Nanobody design against an antibiotic biosynthesis monooxygenase

The target is an antibiotic biosynthesis monooxygenase from Bacteroidota. The site comprises a helical stretch and a neighboring strand near its C-terminus. Every structure and binding effect reported here is computed; none comes from measurement.

Target sequence: MKKLTIVAKLKAQKGKESETRKALEALIPITLKEEGCLEYRLHVNTDNEGEFMFYENWTSHDLWQKHMNNTHLQDFVAKMDQFVDGDIDLSTWFEG

Starting nanobody: QVQLVESGGGLVQAGGSLRLSCAASGRKYMPQYLGWFRQAPGKERDIVAAINQRQSDIYYADSVKGRFTISRDNAKNTVYLQMNSLKPEDTAVYYCNANYVIVWSMKVRTSWGQGTQVTVSS

Predicted complex (target, then binder):
């Protein structure tokens, strides 16, 4: 199986930066316990405190897809329009 | 964008049944989950049940387990909520929700229907 790197980016709605950060941080301990999660790190854009990025590493694409179907993440996604501006941008990568 | 249209709500006596339907439409998306949430007056919108595209991963809130059944018809792109043994505390606006990925841009998005009222009288 090939290690999979995920970059997930999103922006908070204006005035919702702290709320968004807290919701994102709440995902970290749960996700780190998931099978195949090697790394799950929250970053903040240097130019915009309301722009966030998760840098993720998973042992396989299949285990990352299982993560994408887990209830805790789906609950976050369903509710995110209350504090996130627009969509989450995903990209997937292999180490070169 | 995915559009969601709910139907099947109404007034029913305690112990009765209702079946909610949610038809999803839209182009070039990959649905992850389709589900039902509900919101009673003065309360937050809470998950009731959800089902993934493969129907292999189904979730029910504890308050509805054994009484409600979620299913989907992939050919019609429709999700159903069969609600049996209804109680007055099930009274709420029920919302259909879709979490999905837009295939050409890999954006994760959520969409909500307009909601359908379910009222359970004692």

Numbering is sequential along each chain, not by an antibody scheme, and mutations are always in the binder. At the start, the binder's CDR3 pairs with the target strand at I88 and L90, while its Y33, F37, Y59 and N99 meet the helices. Each step builds on the running best.

Step 1 examines Y33H/N99T. Predicted binding is greatly diminished. Y33 in CDR1 rested against target Q74, and N99 in CDR3 hydrogen-bonded to that residue's side chain and backbone. The mutant cannot be placed reliably, so its contacts are unknown, and it is dropped.

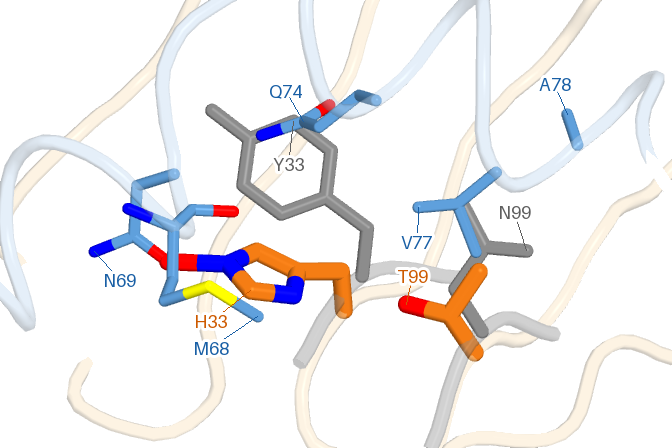
Y33H/N99T near target Q74, V77 and A78, with old side chains gray, new ones orange and target residues blue. Here and below, any dashes link polar atoms that lie close in one sampled model; only those that persist from model to model count as bonds in the text.

Step 2, D57H/M106S: a much worse binder in the model. D57 in CDR2 only grazed target N69, and M106 in CDR3 made a backbone hydrogen bond with target L90. Serine could make that bond too, so the old contacts do not explain the loss, and no dependable pose emerges.

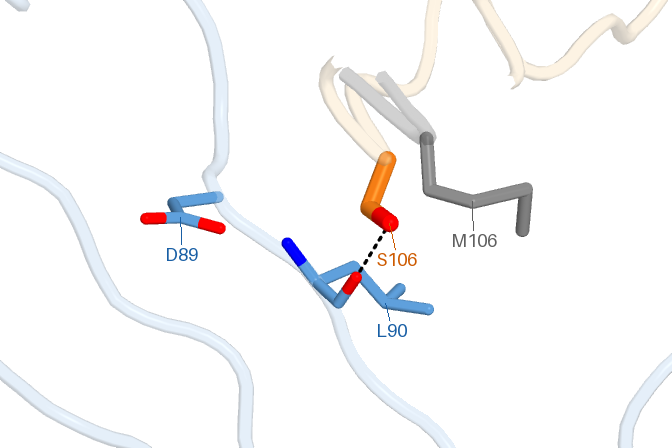
M106S beside target D89 and L90.

In step 3, N52A/V108L raises predicted binding. A52 in CDR2 settles against target N69, which asparagine hardly reached. L108 in CDR3 keeps the backbone bond to target I88 and the contacts with V77, I88 and L90, and adds M68. The longer side chain plausibly fills this hydrophobic patch better, though either mutation could be responsible. Both are kept.

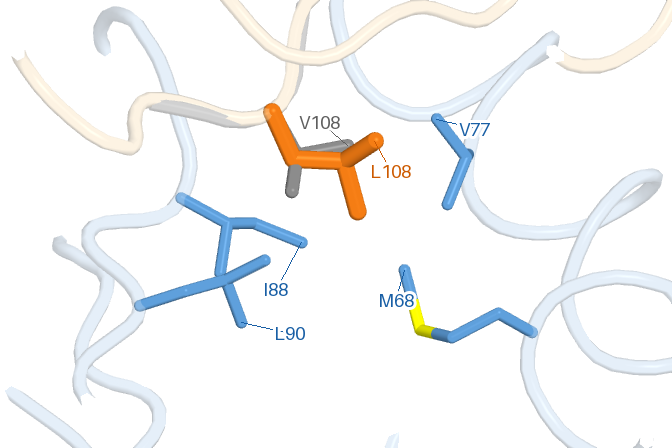
V108L among target M68, V77, I88 and L90.

Predicted affinity at step 4 (Y33Q/R54V) improves on the running best. Q33 retains the tyrosine's contact with target Q74 but gives up N69. V54 in CDR2 now lies against target N69, whereas arginine merely brushed Q65. A compact side chain may fit this helical surface better than a long, charged one. Both carry forward.

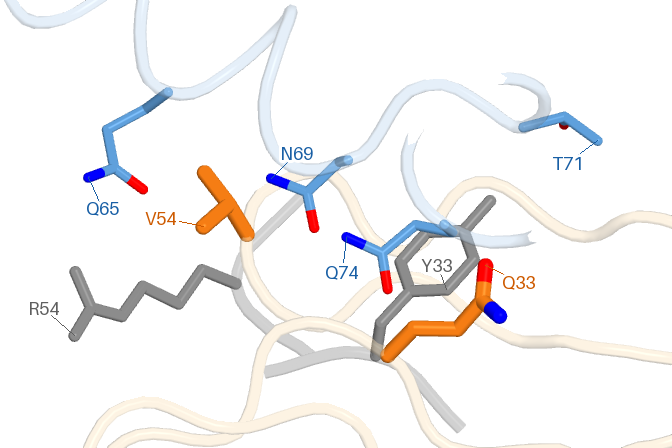
Y33Q/R54V near target Q65, N69 and Q74.

Step 5 assesses N99S/L108F; the binder is predicted to fall far short of the running best. The model gives no trustworthy pose. Serine may be too short to bond with target Q74 as N99 did, or phenylalanine too bulky for the leucine's place between target V77 and I88.

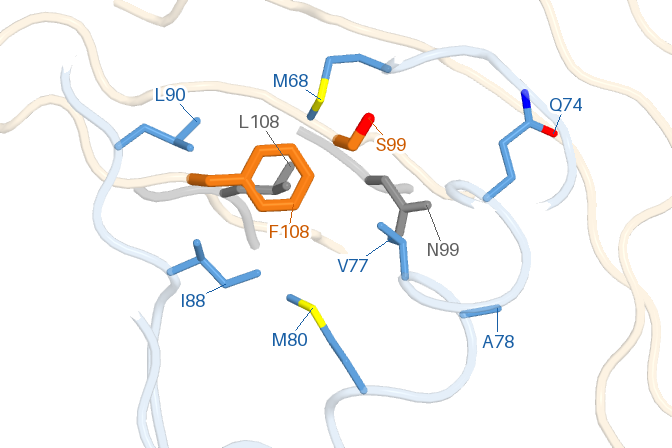
N99S/L108F near target Q74, V77, I88 and L90.

Step 6 examines L108I/T110I. Computed binding is sharply diminished, and the binder's placement is uncertain. Isoleucine branches closer to the backbone than leucine, which may alter the fit at 108. At 110 in CDR3, it removes a hydroxyl beside target V77, A78 and D81. Either could matter.

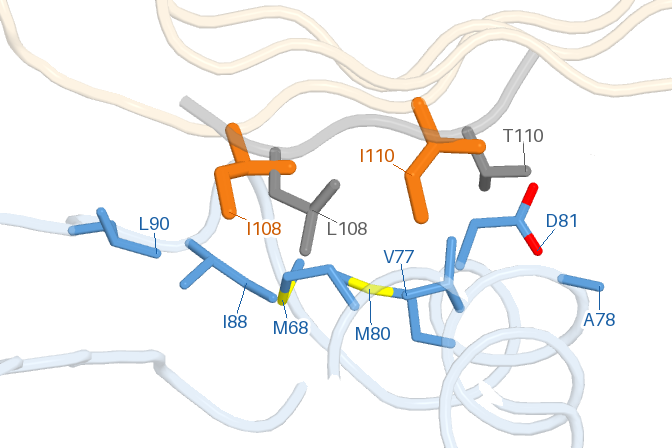
L108I/T110I near target V77, D81 and I88.

Step 7, M106E/R109I: a far worse predicted binder, with no reliable pose. By now M106 also leans on target L90, and R109 in CDR3 forms a salt bridge with target D87. The pair removes a positive charge and adds a negative one, which probably suits this acidic stretch poorly.

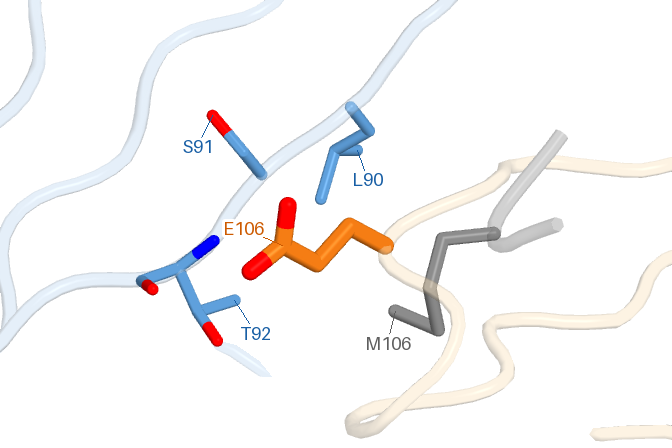
M106E beside target L90, S91 and T92.

In step 8, V101F/W104D raises modelled binding. F101 in CDR3 makes solid contact with target L90, which valine scarcely reached, and binder Q32 gains a hydrogen bond to target N69. Position 104 has no lasting target contact before or after. Added hydrophobic coverage is the likelier explanation, though it is not tested alone. Both mutations stay.

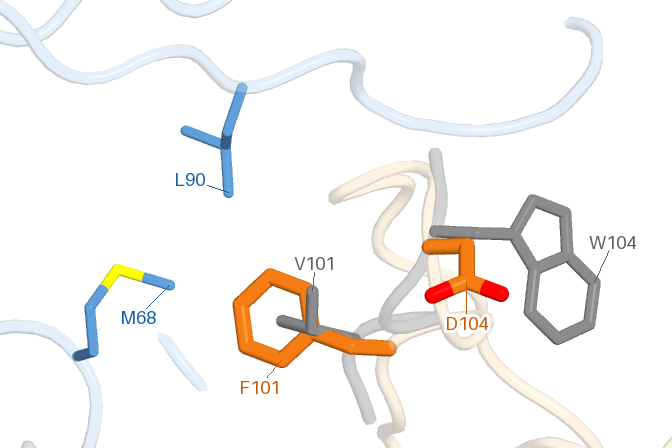
V101F/W104D with target M68 and L90.

Predicted affinity at step 9 (Y59N/T110R) declines steeply from the running best. Y59 in CDR2 lay against target T71, and T110 sat among target V77, A78, M80 and D81. Losing the ring or crowding the threonine's space could be the cause, but the new pose is too uncertain to tell.

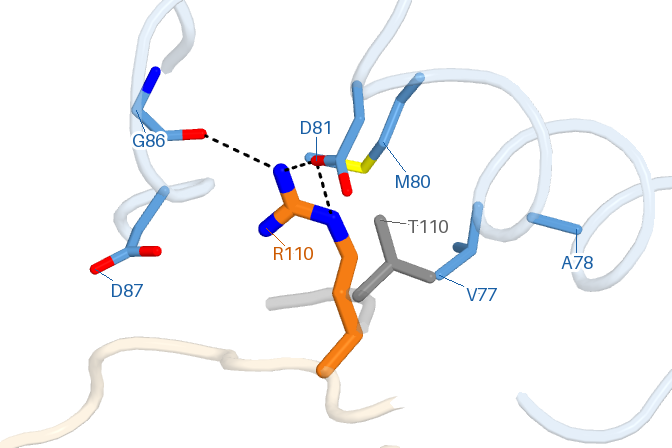
T110R near target V77, A78, M80 and D81.

Step 10 assesses Q33D/L108I; in the model, the binder badly underperforms the running best. D33 only skims target M68, N69 and Q74. I108 keeps the backbone bond and touches target L90, but loses its packing against V77 and I88. A new salt bridge from binder D57 to target K66 does not compensate. Both designs with L108I fare poorly, suggesting that shape matters here as well as hydrophobicity.

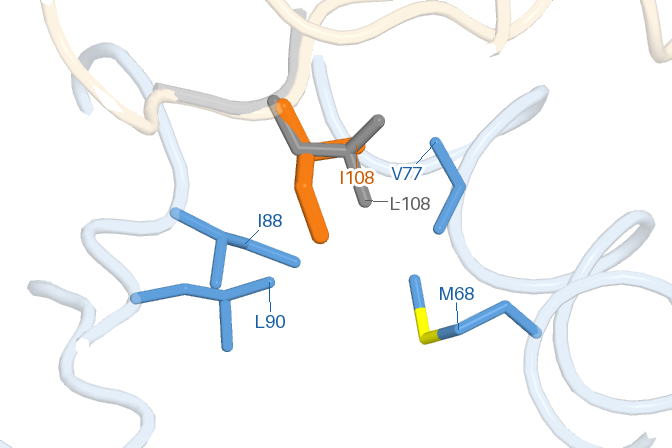
L108I among target M68, V77, I88 and L90.

Step 11 examines N99T/F101L. Predicted binding is strongly diminished. T99 still hydrogen-bonds to target Q74 but loses the bond to its backbone and the contact with A78. L101 hardly reaches target L90. Binder Q32, N97 and T110 also lose contacts, although L108 regains target M68. Both replacements seem to lack the reach of the originals.

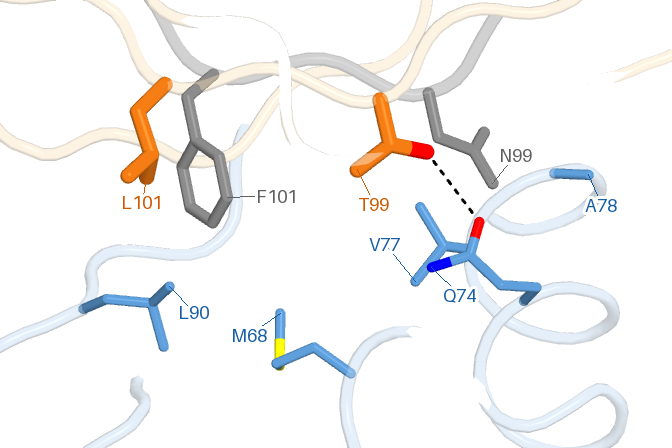
N99T/F101L near target Q74, A78 and L90.

Step 12, Q55N/D57H: a better binder by prediction. Neither CDR2 position had a steady contact just before. N55 now hydrogen-bonds to target Q74 and the backbone of N69, while H57 rests against target T71 and Q74 and bonds to D75. Replacing an acid with a hydrogen-bond donor plausibly eases the approach to D75.

The pose also shifts: binder Q33 now bonds to the backbone of target Q74 and A78, while Q32 loses target N69 and F37 leaves A78. D57H was also part of the poor step 2, so its value may depend on the accompanying residues. Both mutations are kept.

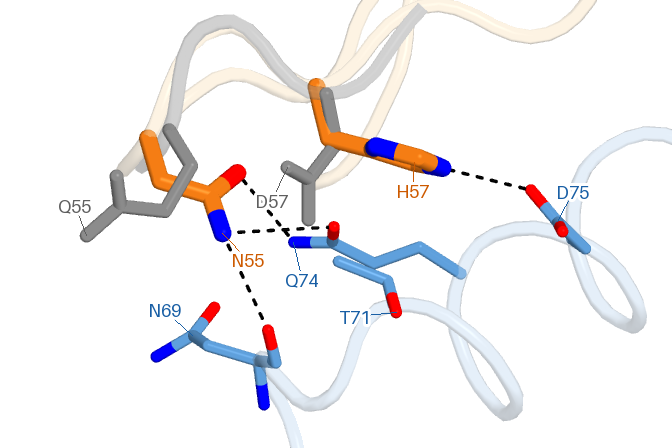
Q55N/D57H near target N69, T71, Q74 and D75, with the old binder laid onto the new pose.

In step 13, N55D/S105D lowers predicted binding greatly. D55 loses the hydrogen bonds to target N69 and Q74, probably because aspartate cannot donate them as the amide can. S105 in CDR3 grazed target L90, and D105 has no stable contact. Binder R109 also loses its salt bridge to target D87, perhaps reflecting the extra negative charge.

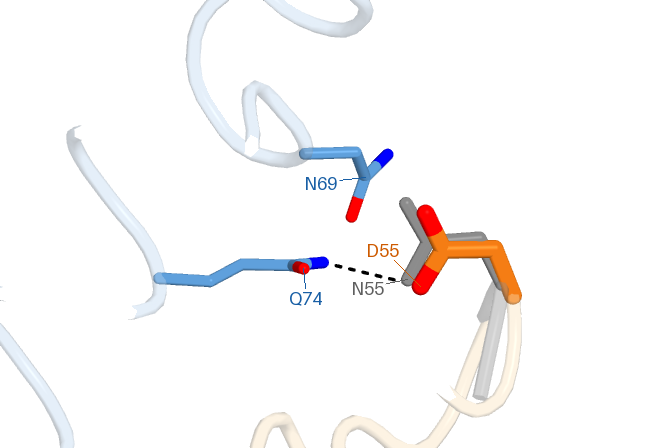
N55D beside target N69 and Q74.

Predicted affinity at step 14 (N55T/Y59F) shows no real departure from the running best, which stays. F59 keeps the tyrosine's contacts with target D75, A78 and K79, suggesting that the hydroxyl is dispensable. T55 loses the asparagine's hydrogen bonds, while binder Q33 gains one to target Q74. Those bonds at 55 therefore seem replaceable, and their loss alone may not explain step 13.

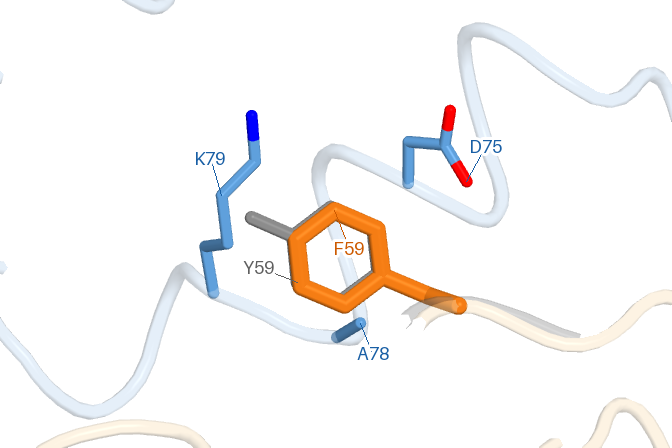
Y59F beside target D75, A78 and K79.

Step 15 assesses V54A/M106S; the binder is expected to perform far below the running best. A54 nearly loses touch with target N69. S106 keeps the backbone pairing with target L90 and adds a hydrogen bond there, but gives up the methionine's packing. Lost nonpolar contact at one or both positions is the likely cost.

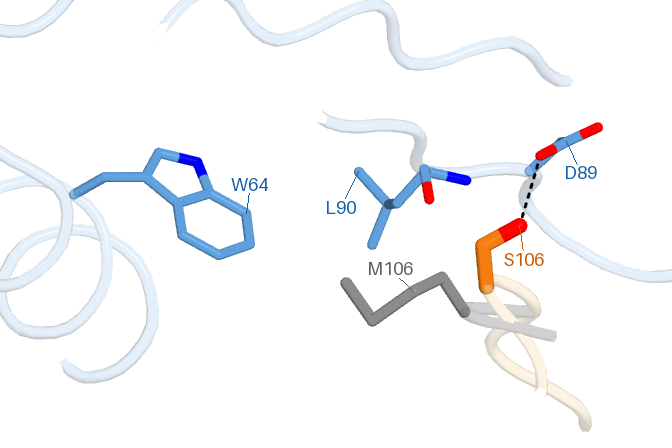
M106S near target W64, D89 and L90.

Step 16 examines Q33S/V54N. Modelled binding is heavily diminished. S33 touches target Q74 but appears too short for the glutamine's bonds to the helix backbone, and N54 loses target N69. The pose shifts, breaking the salt bridge between framework E44 and target K16. Binder F37 and Y59 return to their starting partners, target A78 and T71.

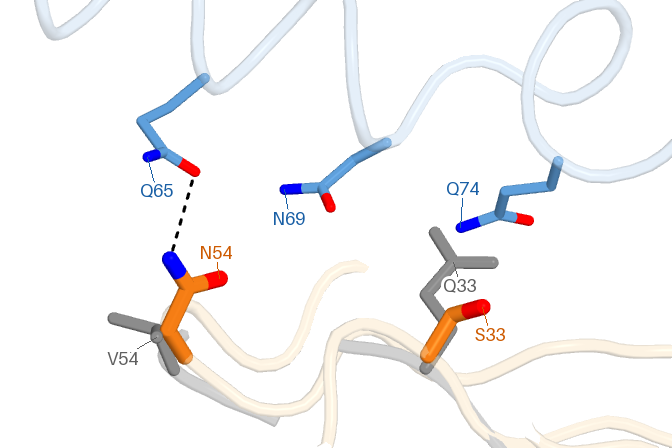
Q33S/V54N near target Q65, N69 and Q74, with the old binder laid onto the new pose.

Step 17, L108Q/T110R: a much worse predicted binder. Polar Q108 hydrogen-bonds to the backbone of target I88 but loses the leucine's packing against M80 and I88. R110 replaces the threonine's hydrogen bond to target D81 with a salt bridge and reaches the G86 backbone, while binder N99 loses its own bond to D81. The new polar contacts apparently cannot offset these losses.

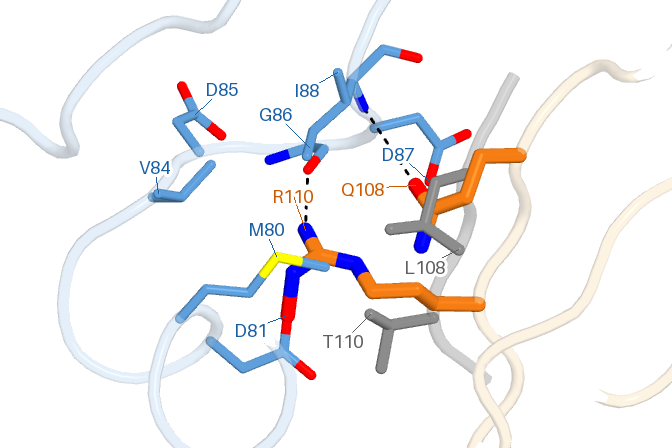
L108Q/T110R near target M80, D81, G86 and I88.

In step 18, N55F/Y59W lowers computed binding by a wide margin. F55 touches target N69 but cannot form the asparagine's hydrogen bonds. W59 retains target K79 and loses D75 and A78, while framework F37 and I47 lose target D81 and Q82. The added bulk may hold the binder off the helix.

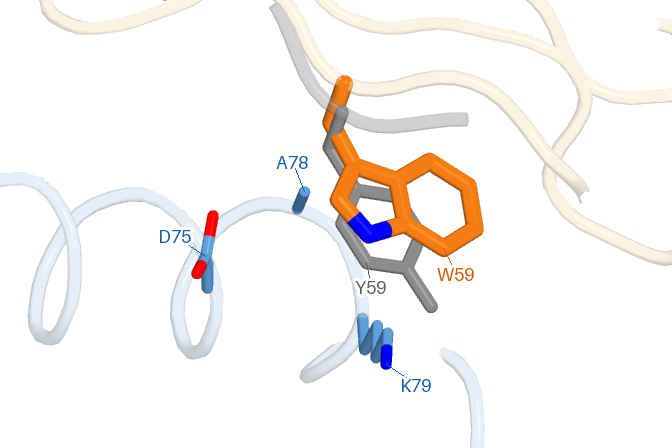
Y59W beside target D75, A78 and K79.

The overall best comes from step 12 and carries Y33Q/N52A/R54V/Q55N/D57H/V101F/W104D/V108L. It is predicted to bind far better than the start, with a confidently modelled interface.

Final nanobody: QVQLVESGGGLVQAGGSLRLSCAASGRKYMPQQLGWFRQAPGKERDIVAAIAQVNSHIYYADSVKGRFTISRDNAKNTVYLQMNSLKPEDTAVYYCNANYFIVDSMKLRTSWGQGTQVTVSS

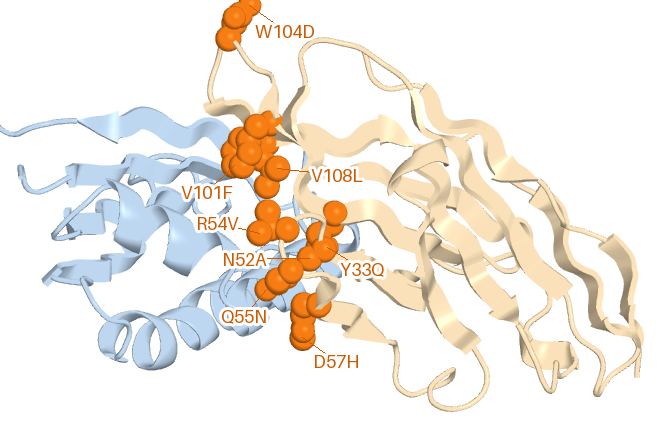
The final complex, target pale blue and binder pale orange, with side chains that differ from the start as orange spheres.

The predictions favor a CDR3 that pairs with the target strand and covers the adjacent hydrophobic surface: M106 on target L90, L108 against M80 and I88, and F101 over M68 and L90. Binder K107 and R109 supply positive charges for target D89 and D87, while N97, N99 and T110 offer small polar side chains to D81.

Along the helices, they favor Q33 for its reach to the target backbone, compact nonpolar A52 and V54, a small neutral residue at 55, H57 by target D75, and tyrosine or phenylalanine at 59. They disfavor acids at 33, 55 and 106, shorter side chains at 33, 54, 99 and 106, replacing L108, and extra bulk at 55, 59 and 110. Every mutation was tested in a pair, so these single-position preferences remain inferences.